# Shaping a nanobody against a fungal TUDOR domain protein

Our target is a hypervirulence associated protein TUDOR domain-containing protein from leotiomyceta, or possibly one domain of it: MTEKNQPSSKQGEPIEEGDHVYTRIRGGRHEGDVERIVTTQDEAEEEGVKNPPKVIFTDQKGKRVAHNPGTLDITEEAEHGK

Our starting binder is this nanobody: QVQLQESGGGLVQAGGSLRLSCAASGSTSNIHSMGWYRQAPGKQRELVAAITSSGITRYANSVKGRFTISRDNAANTVYLQMNSLKPEDTAVYYCNVLSKLTEDEFDNYWGQGTQVTVSS

Co-folded model of the target and the binder:
Amino acid sequence: MTEKNQPSSKQGEPIEEGDHVYTRIRGGRHEGDVERIVTTQDEAEEEGVKNPPKVIFTDQKGKRVAHNPGTLDITEEAEHGK
Amino acid sequence: QVQLQESGGGLVQAGGSLRLSCAASGSTSNIHSMGWYRQAPGKQRELVAAITSSGITRYANSVKGRFTISRDNAANTVYLQMNSLKPEDTAVYYCNVLSKLTEDEFDNYWGQGTQVTVSS
């Protein structure tokens, strides 16, 4: 379990705001940049979601979505030391 | 679907006040949250304030104590009272509405934007 309720991806890597994440769905995948990580009940109520932790992002269709962290992959980026 | 109509922007001197309004119409029964984002030239759009249907509020740190968000549930209208305005508050303010589709998905609606200009 990660400290400070930092959730882990499907590969066990910590997920942070700003990461580009995706999950497979039938016919493609949902993906987007993480906007918020919901780890407490109060945060869940603000976002209208249940069963934290949840990872919140806007998908390619412009919908705001919440996914379980363990269903997400982090897309690698060409960045310094990341 | 949801249609948004923003109003209340304009030009004001520093230290002054403005009140923004955003009325939602159409398929409004599933609205979870209403709120405001702003975008200044050359900057990313940022959350200013949001309020849920149950009355839970969030504010950007830069506006706490100066801005107040409120909601008229019967009219599906959200208001942003902006007091003690600073030149740094100059931006286009966008109404944002999240309408719940499922436990984990929301439609994301945006207004056309209203200019707020605070002169020194």

Let's look at the site. The target offers an acidic helical stretch, E45 to E47, followed by a loop at G48 and V49. Nearby strands supply the basic R36, K54, K63 and R64, along with T58, G62, V65 and A66. The nanobody's CDR1 and CDR2 face the helix, while CDR3 meets the loop and strands.

Numbering runs sequentially along each chain, without an antibody scheme. All structures and effects come from computational assessment of the interface, not from experiment. The starting design is our first lead.

## D to N at position 107

We begin in CDR3, where D107 forms a salt bridge with target K63. The mutation is predicted to be harmless but brings no gain, so we keep D. The neutral N107 only grazes K63, suggesting that this charge pair contributes little.

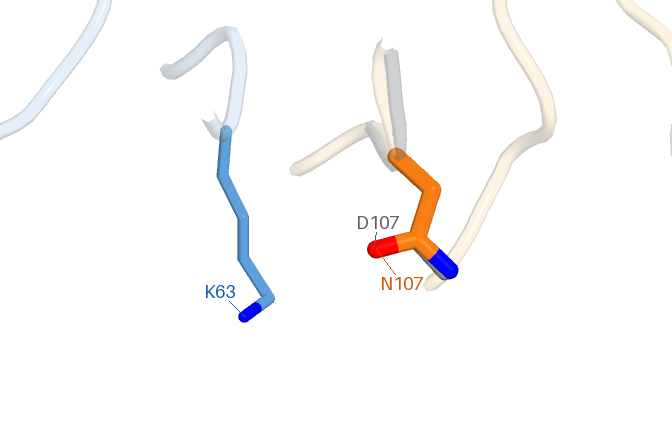
D to N at position 107 beside target K63, with the old side chain gray, the new one orange and the target blue. Dashes in these pictures mark polar contacts in a single prediction; the description keeps to bonds found in a majority of the models.

## R to Y at position 58 and F to L at position 106

In CDR2, R58 forms salt bridges with target E46 and E47 and rests against the like-charged R36. In CDR3, F106 touches target G48, V49 and R64, and its backbone hydrogen-bonds to that of R64. This variant is far less likely to bind, by the model. It has no reliable placement, so contacts cannot tell us which mutation is responsible.

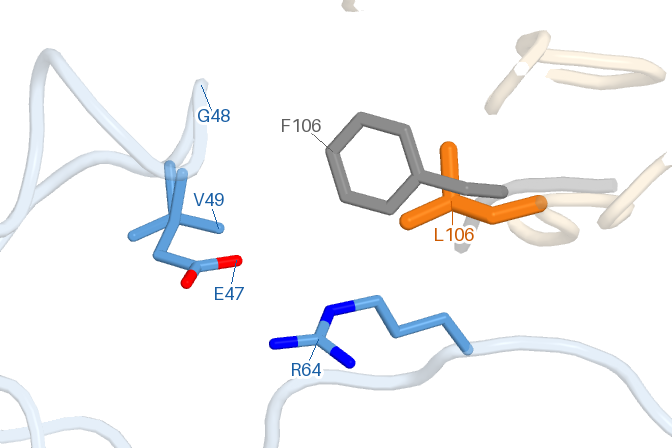
F to L at position 106, overlaid on the earlier pose, with target E47, G48, V49 and R64.

## H to Y at position 32 and R to H at position 58

CDR1's H32 hydrogen-bonds to the target backbone at E46 and G48 and leans on E47 and G48, while binder R58 pairs with the helix glutamates. Together, the mutations are predicted to destabilize the complex. Y32 touches G48 and bonds to the E45 backbone instead. H58 still meets R36 and E46 but forms no salt bridges, a plausible cost, and binder F106 loses target V49.

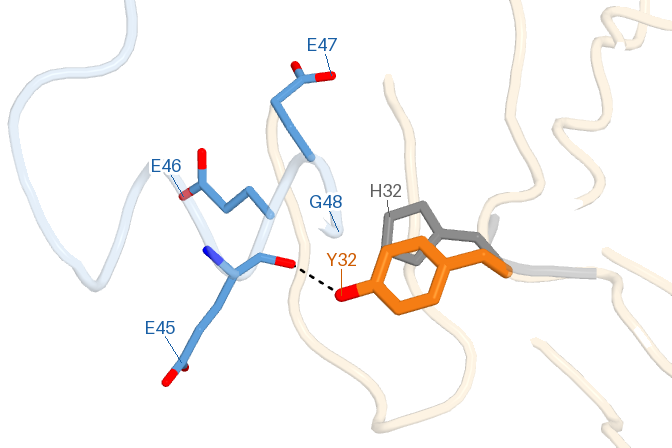
H to Y at position 32, with target E45 through G48.

## D to E at position 104 and N to R at position 108

In CDR3, D104 has a salt bridge to target K54 and a backbone hydrogen bond with A66, while N108 skims target T58, G62 and R64. The pair is predicted to be harmful.

R108 gains a salt bridge to target E35 and a hydrogen bond to T58, and binder E105 reaches target H30. But E104 loses K54, binder I56 loses target E46, and binder K100 loses its bond to target G48. Perhaps the longer side chains shift the whole fit.

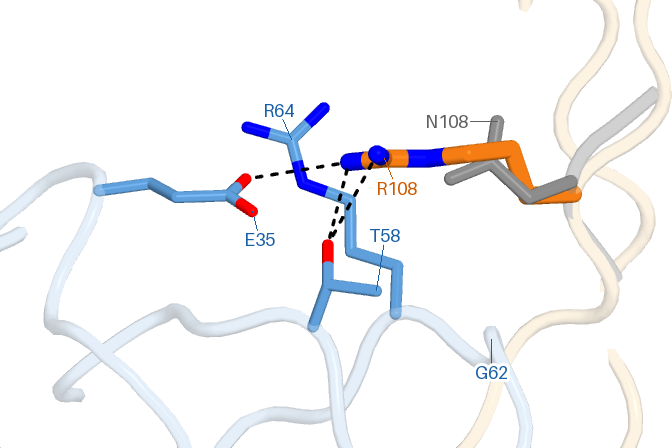
N to R at position 108, with target E35, T58, G62 and R64.

## L to Y at position 101 and D to E at position 104

CDR3's L101 lies against target K63, and D104 holds target K54 and A66. By the model, binding becomes less likely. E104 keeps both interactions this time, but Y101 hardly reaches K63, and binder I56 and F106 lose their packing against target E46 and R64, respectively. Looser packing may be the cost, though we cannot assign it to either mutation.

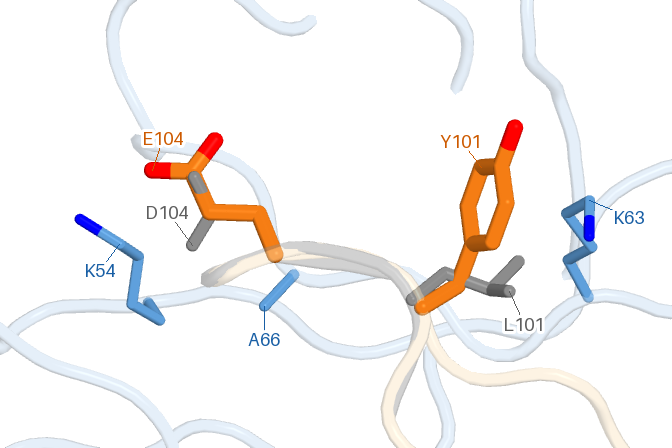
L to Y at position 101 and D to E at position 104, with target K54, K63 and A66.

## F to W at position 106

Now we enlarge the ring that sits against target G48, V49 and R64. Predicted stability is about the same, and F stays. W106 keeps V49 and R64, backbone bond included, and trades G48 for V65 and A66. Binder H32 and K100 also give up contacts with G48, so gains and losses may cancel.

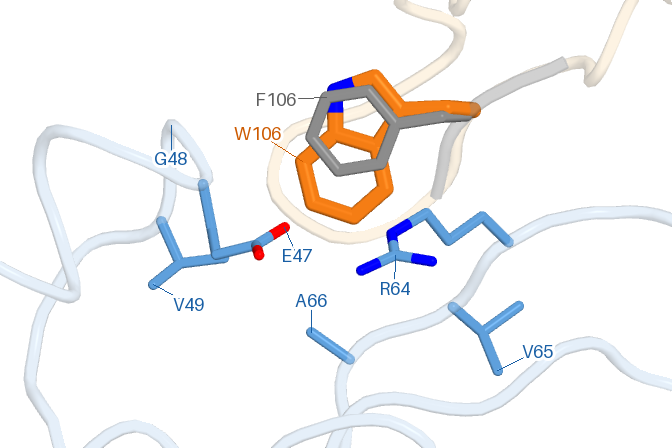
F to W at position 106, with target E47 through V49 and R64 through A66.

## T to N at position 52 and R to A at position 58

Both CDR2 residues touch target E46, and R58 also pairs with E47. These mutations are predicted to destabilize the complex severely, leaving no trustworthy arrangement to inspect. Removing a long, positive side chain from beside the acidic helix is a likely cause, although N52 may contribute.

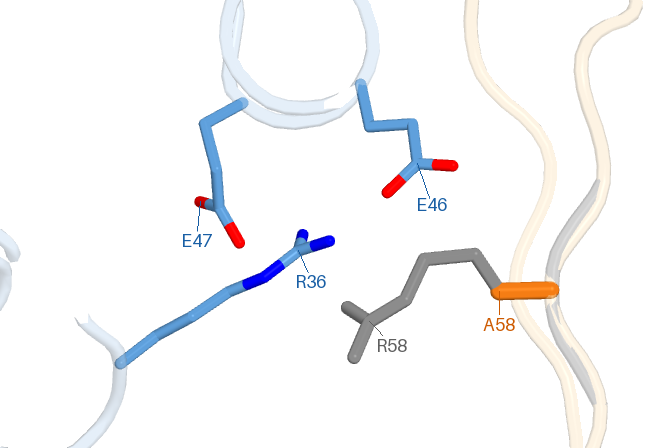
R to A at position 58, overlaid on the earlier pose, with target R36, E46 and E47.

## K to R at position 100

In CDR3, K100 hydrogen-bonds to the backbone of target G48. The mutation is predicted to be helpful, and this variant becomes the current lead. R100 makes the same bond, while binder H32 and F106 lose packing against target G48 and V49, respectively. Arginine's broad tip may offer better bonding geometry, but the contacts do not explain the gain.

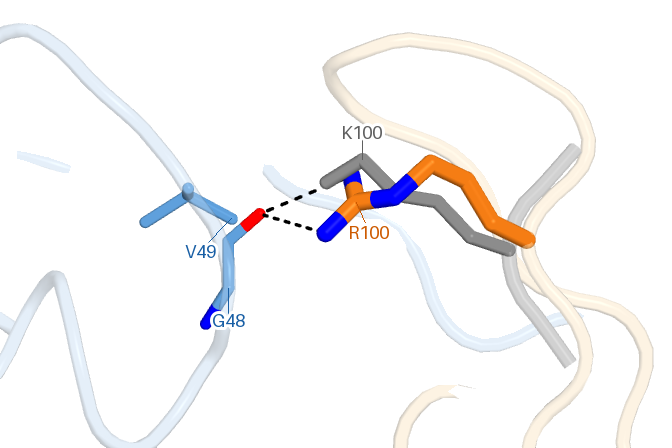
K to R at position 100, with target G48 and V49.

## R to K at position 58

In the current lead, R58 pairs with target E47, rests against R36 and E46, and lies near R64. With lysine here, the nanobody is less likely to bind, by the model. K58 keeps the E47 salt bridge and the positive neighbors, but loses the packing. Because this mutation comes alone, we can infer that arginine's shape matters beyond its charge.

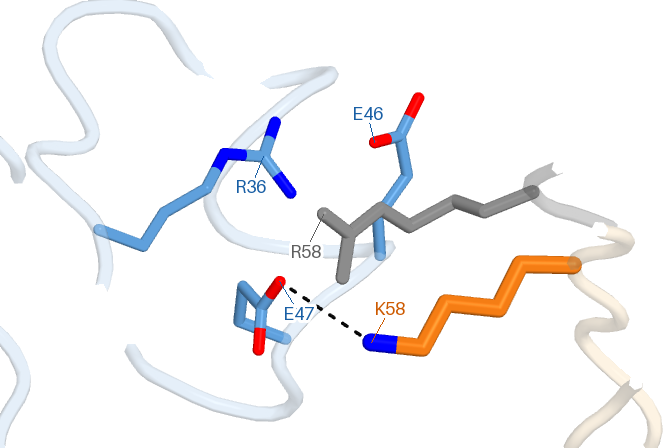
R to K at position 58, with target R36, E46 and E47.

## R to K at position 58 and L to E at position 101

We repeat that mutation beside the target helix and also replace the leucine touching target K63. The combination is predicted to be very harmful. K58 again pairs with E47 without packing, and E101 gains a salt bridge to K63. The drop exceeds that for lysine alone, suggesting that an added charge pair is a poor substitute for leucine's nonpolar contact.

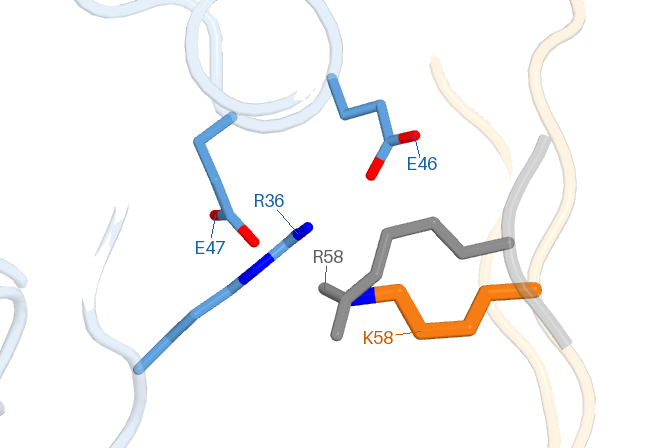
R to K at position 58 in this variant, with target R36, E46 and E47.

## R to G at position 58 and N to S at position 108

Binder R58 sits against target R36, E46 and E47, whereas N108 only brushes the target strands. The model makes binding far less likely and cannot settle on a placement. Glycine removes the side chain and loosens the backbone, which probably matters more than the serine does.

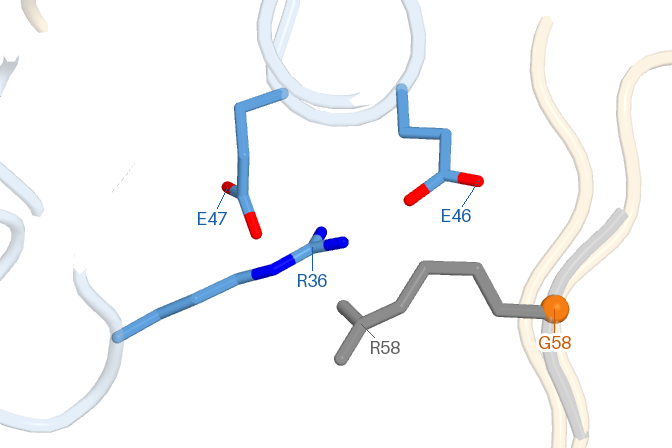
R to G at position 58, overlaid on the earlier pose, with target R36, E46 and E47.

## D to N at position 104 and E to K at position 105

In the current lead, D104 touches target A66 and bonds to its backbone, with no salt bridge to K54. Its neighbor E105 lies against target K63. The mutations are predicted to stabilize the complex, and we carry both forward.

N104 preserves the A66 contacts, while K105 touches both K63 and V65. Lysine's long carbon chain may fit well along the strand, although neither mutation is tested alone. Notice that charge alone would argue against removing acids beside this basic surface.

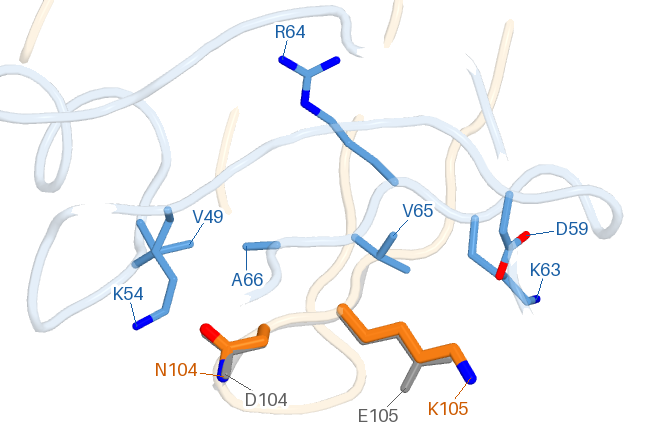
D to N at position 104 and E to K at position 105, with target residues including K54, K63, V65 and A66.

## R to G at position 58 and N to R at position 108

Here we remove the arginine paired with target E47 and add one where N108 lightly meets target T58, G62 and R64. Strong destabilization is predicted, with no dependable bound structure. An arginine in CDR3 apparently cannot make up for the one lost from CDR2.

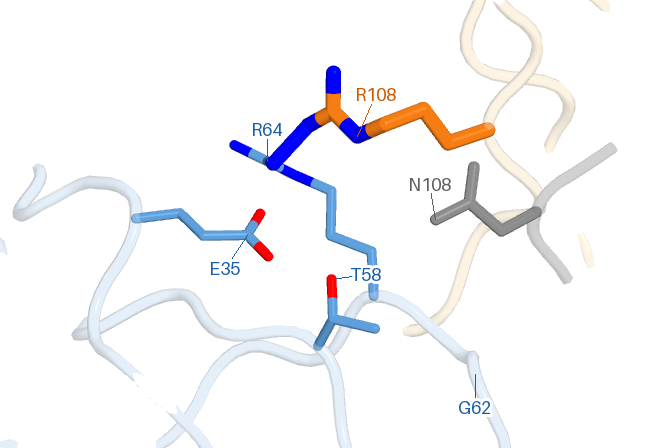
N to R at position 108, with target E35, T58, G62 and R64.

## E to Q at position 103

CDR3's E103 makes only glancing contact with target G48 through N51. The mutation is predicted to be neutral, so the current lead stands. Q103 settles against target K50, but that contact seems to add little.

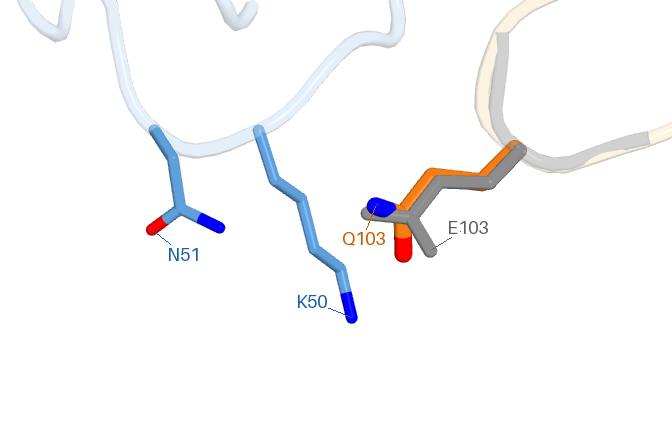
E to Q at position 103, with target K50 and N51.

## I to A at position 56 and R to Y at position 58

In CDR2, I56 covers target E45 and E46, and R58 pairs with E47. This variant is much less likely to bind, by the model. A56 makes no lasting contact, and Y58 touches only E46. Binder D107 gains packing against target K63, but the weakened hold on the helix probably outweighs it.

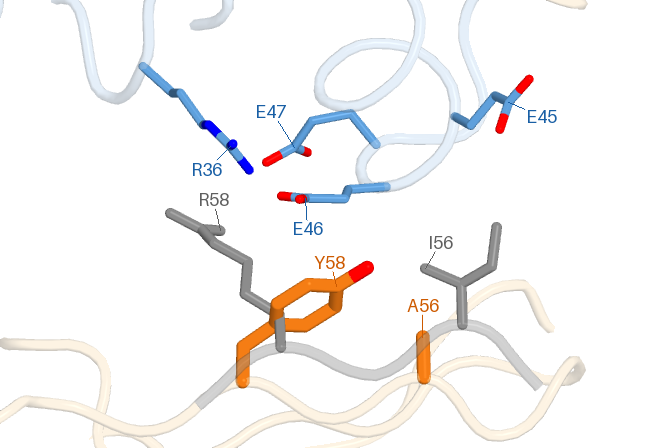
I to A at position 56 and R to Y at position 58, with target R36 and E45 through E47.

## R to Y at position 58 and K to S at position 105

Binder R58 engages the target helix, while K105 lies along target K63 and V65. Replacing both is predicted to do great harm. Y58 has no consistent partner, S105 scarcely reaches target R64 and V65, and binder H32 loses its bond to the target backbone at E46. Both sides of the interface appear to suffer.

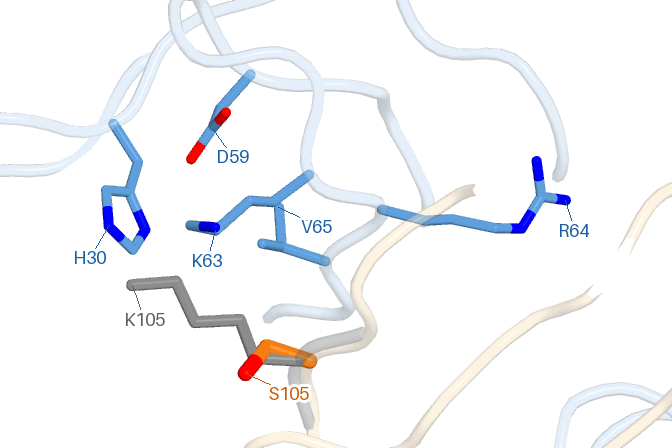
K to S at position 105, with target H30, D59 and K63 through V65.

## H to F at position 32 and N to Q at position 108

Binder H32 now hydrogen-bonds to the target backbone from E46 to G48 and touches E47. N108 still only skims target T58, G62 and R64. The pair is predicted to be helpful, and both mutations join the current lead.

F32 gives up the hydrogen bonds and lies against E47 and G48, while the longer Q108 hydrogen-bonds to target T58. A ring fitting over glycine, the amide's extra reach, or both could explain the gain.

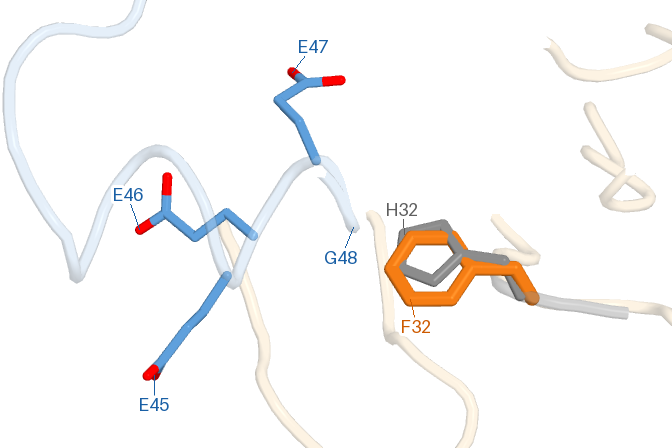
H to F at position 32, with target E45 through G48.

## The resulting design

That variant is the best overall, carrying F32, R100, N104, K105 and Q108: QVQLQESGGGLVQAGGSLRLSCAASGSTSNIFSMGWYRQAPGKQRELVAAITSSGITRYANSVKGRFTISRDNAANTVYLQMNSLKPEDTAVYYCNVLSRLTENKFDQYWGQGTQVTVSS

By the model, it is far more likely to bind than the starting nanobody, and its interface is predicted with confidence.

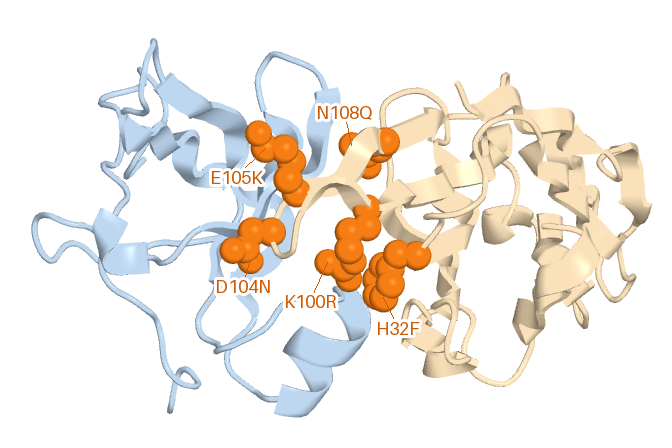
The final complex, with the target pale blue, the binder pale orange and the mutated side chains as orange spheres.

So what does this target want? At its acidic helix, the predictions favor arginine at binder position 58, combining salt bridges with close packing, alongside T52 and I56. Every variant replacing that arginine fares worse, even with lysine. Around target G48, they favor R100 and an aromatic residue at position 106, where F and W perform alike.

Along the target strands, the favored CDR3 keeps backbone hydrogen bonds from positions 104 and 106, with L98 and L101 against target R64 and K63. N104 with K105, and F32 with Q108, are supported only as pairs. Positions 103 and 107 tolerate an amide in place of an acid.

Above all, the predictions advise against replacing binder R58. More tentatively, since the evidence comes from paired mutations, they discourage E at position 104, replacing L101, or trading existing packing for an extra salt bridge.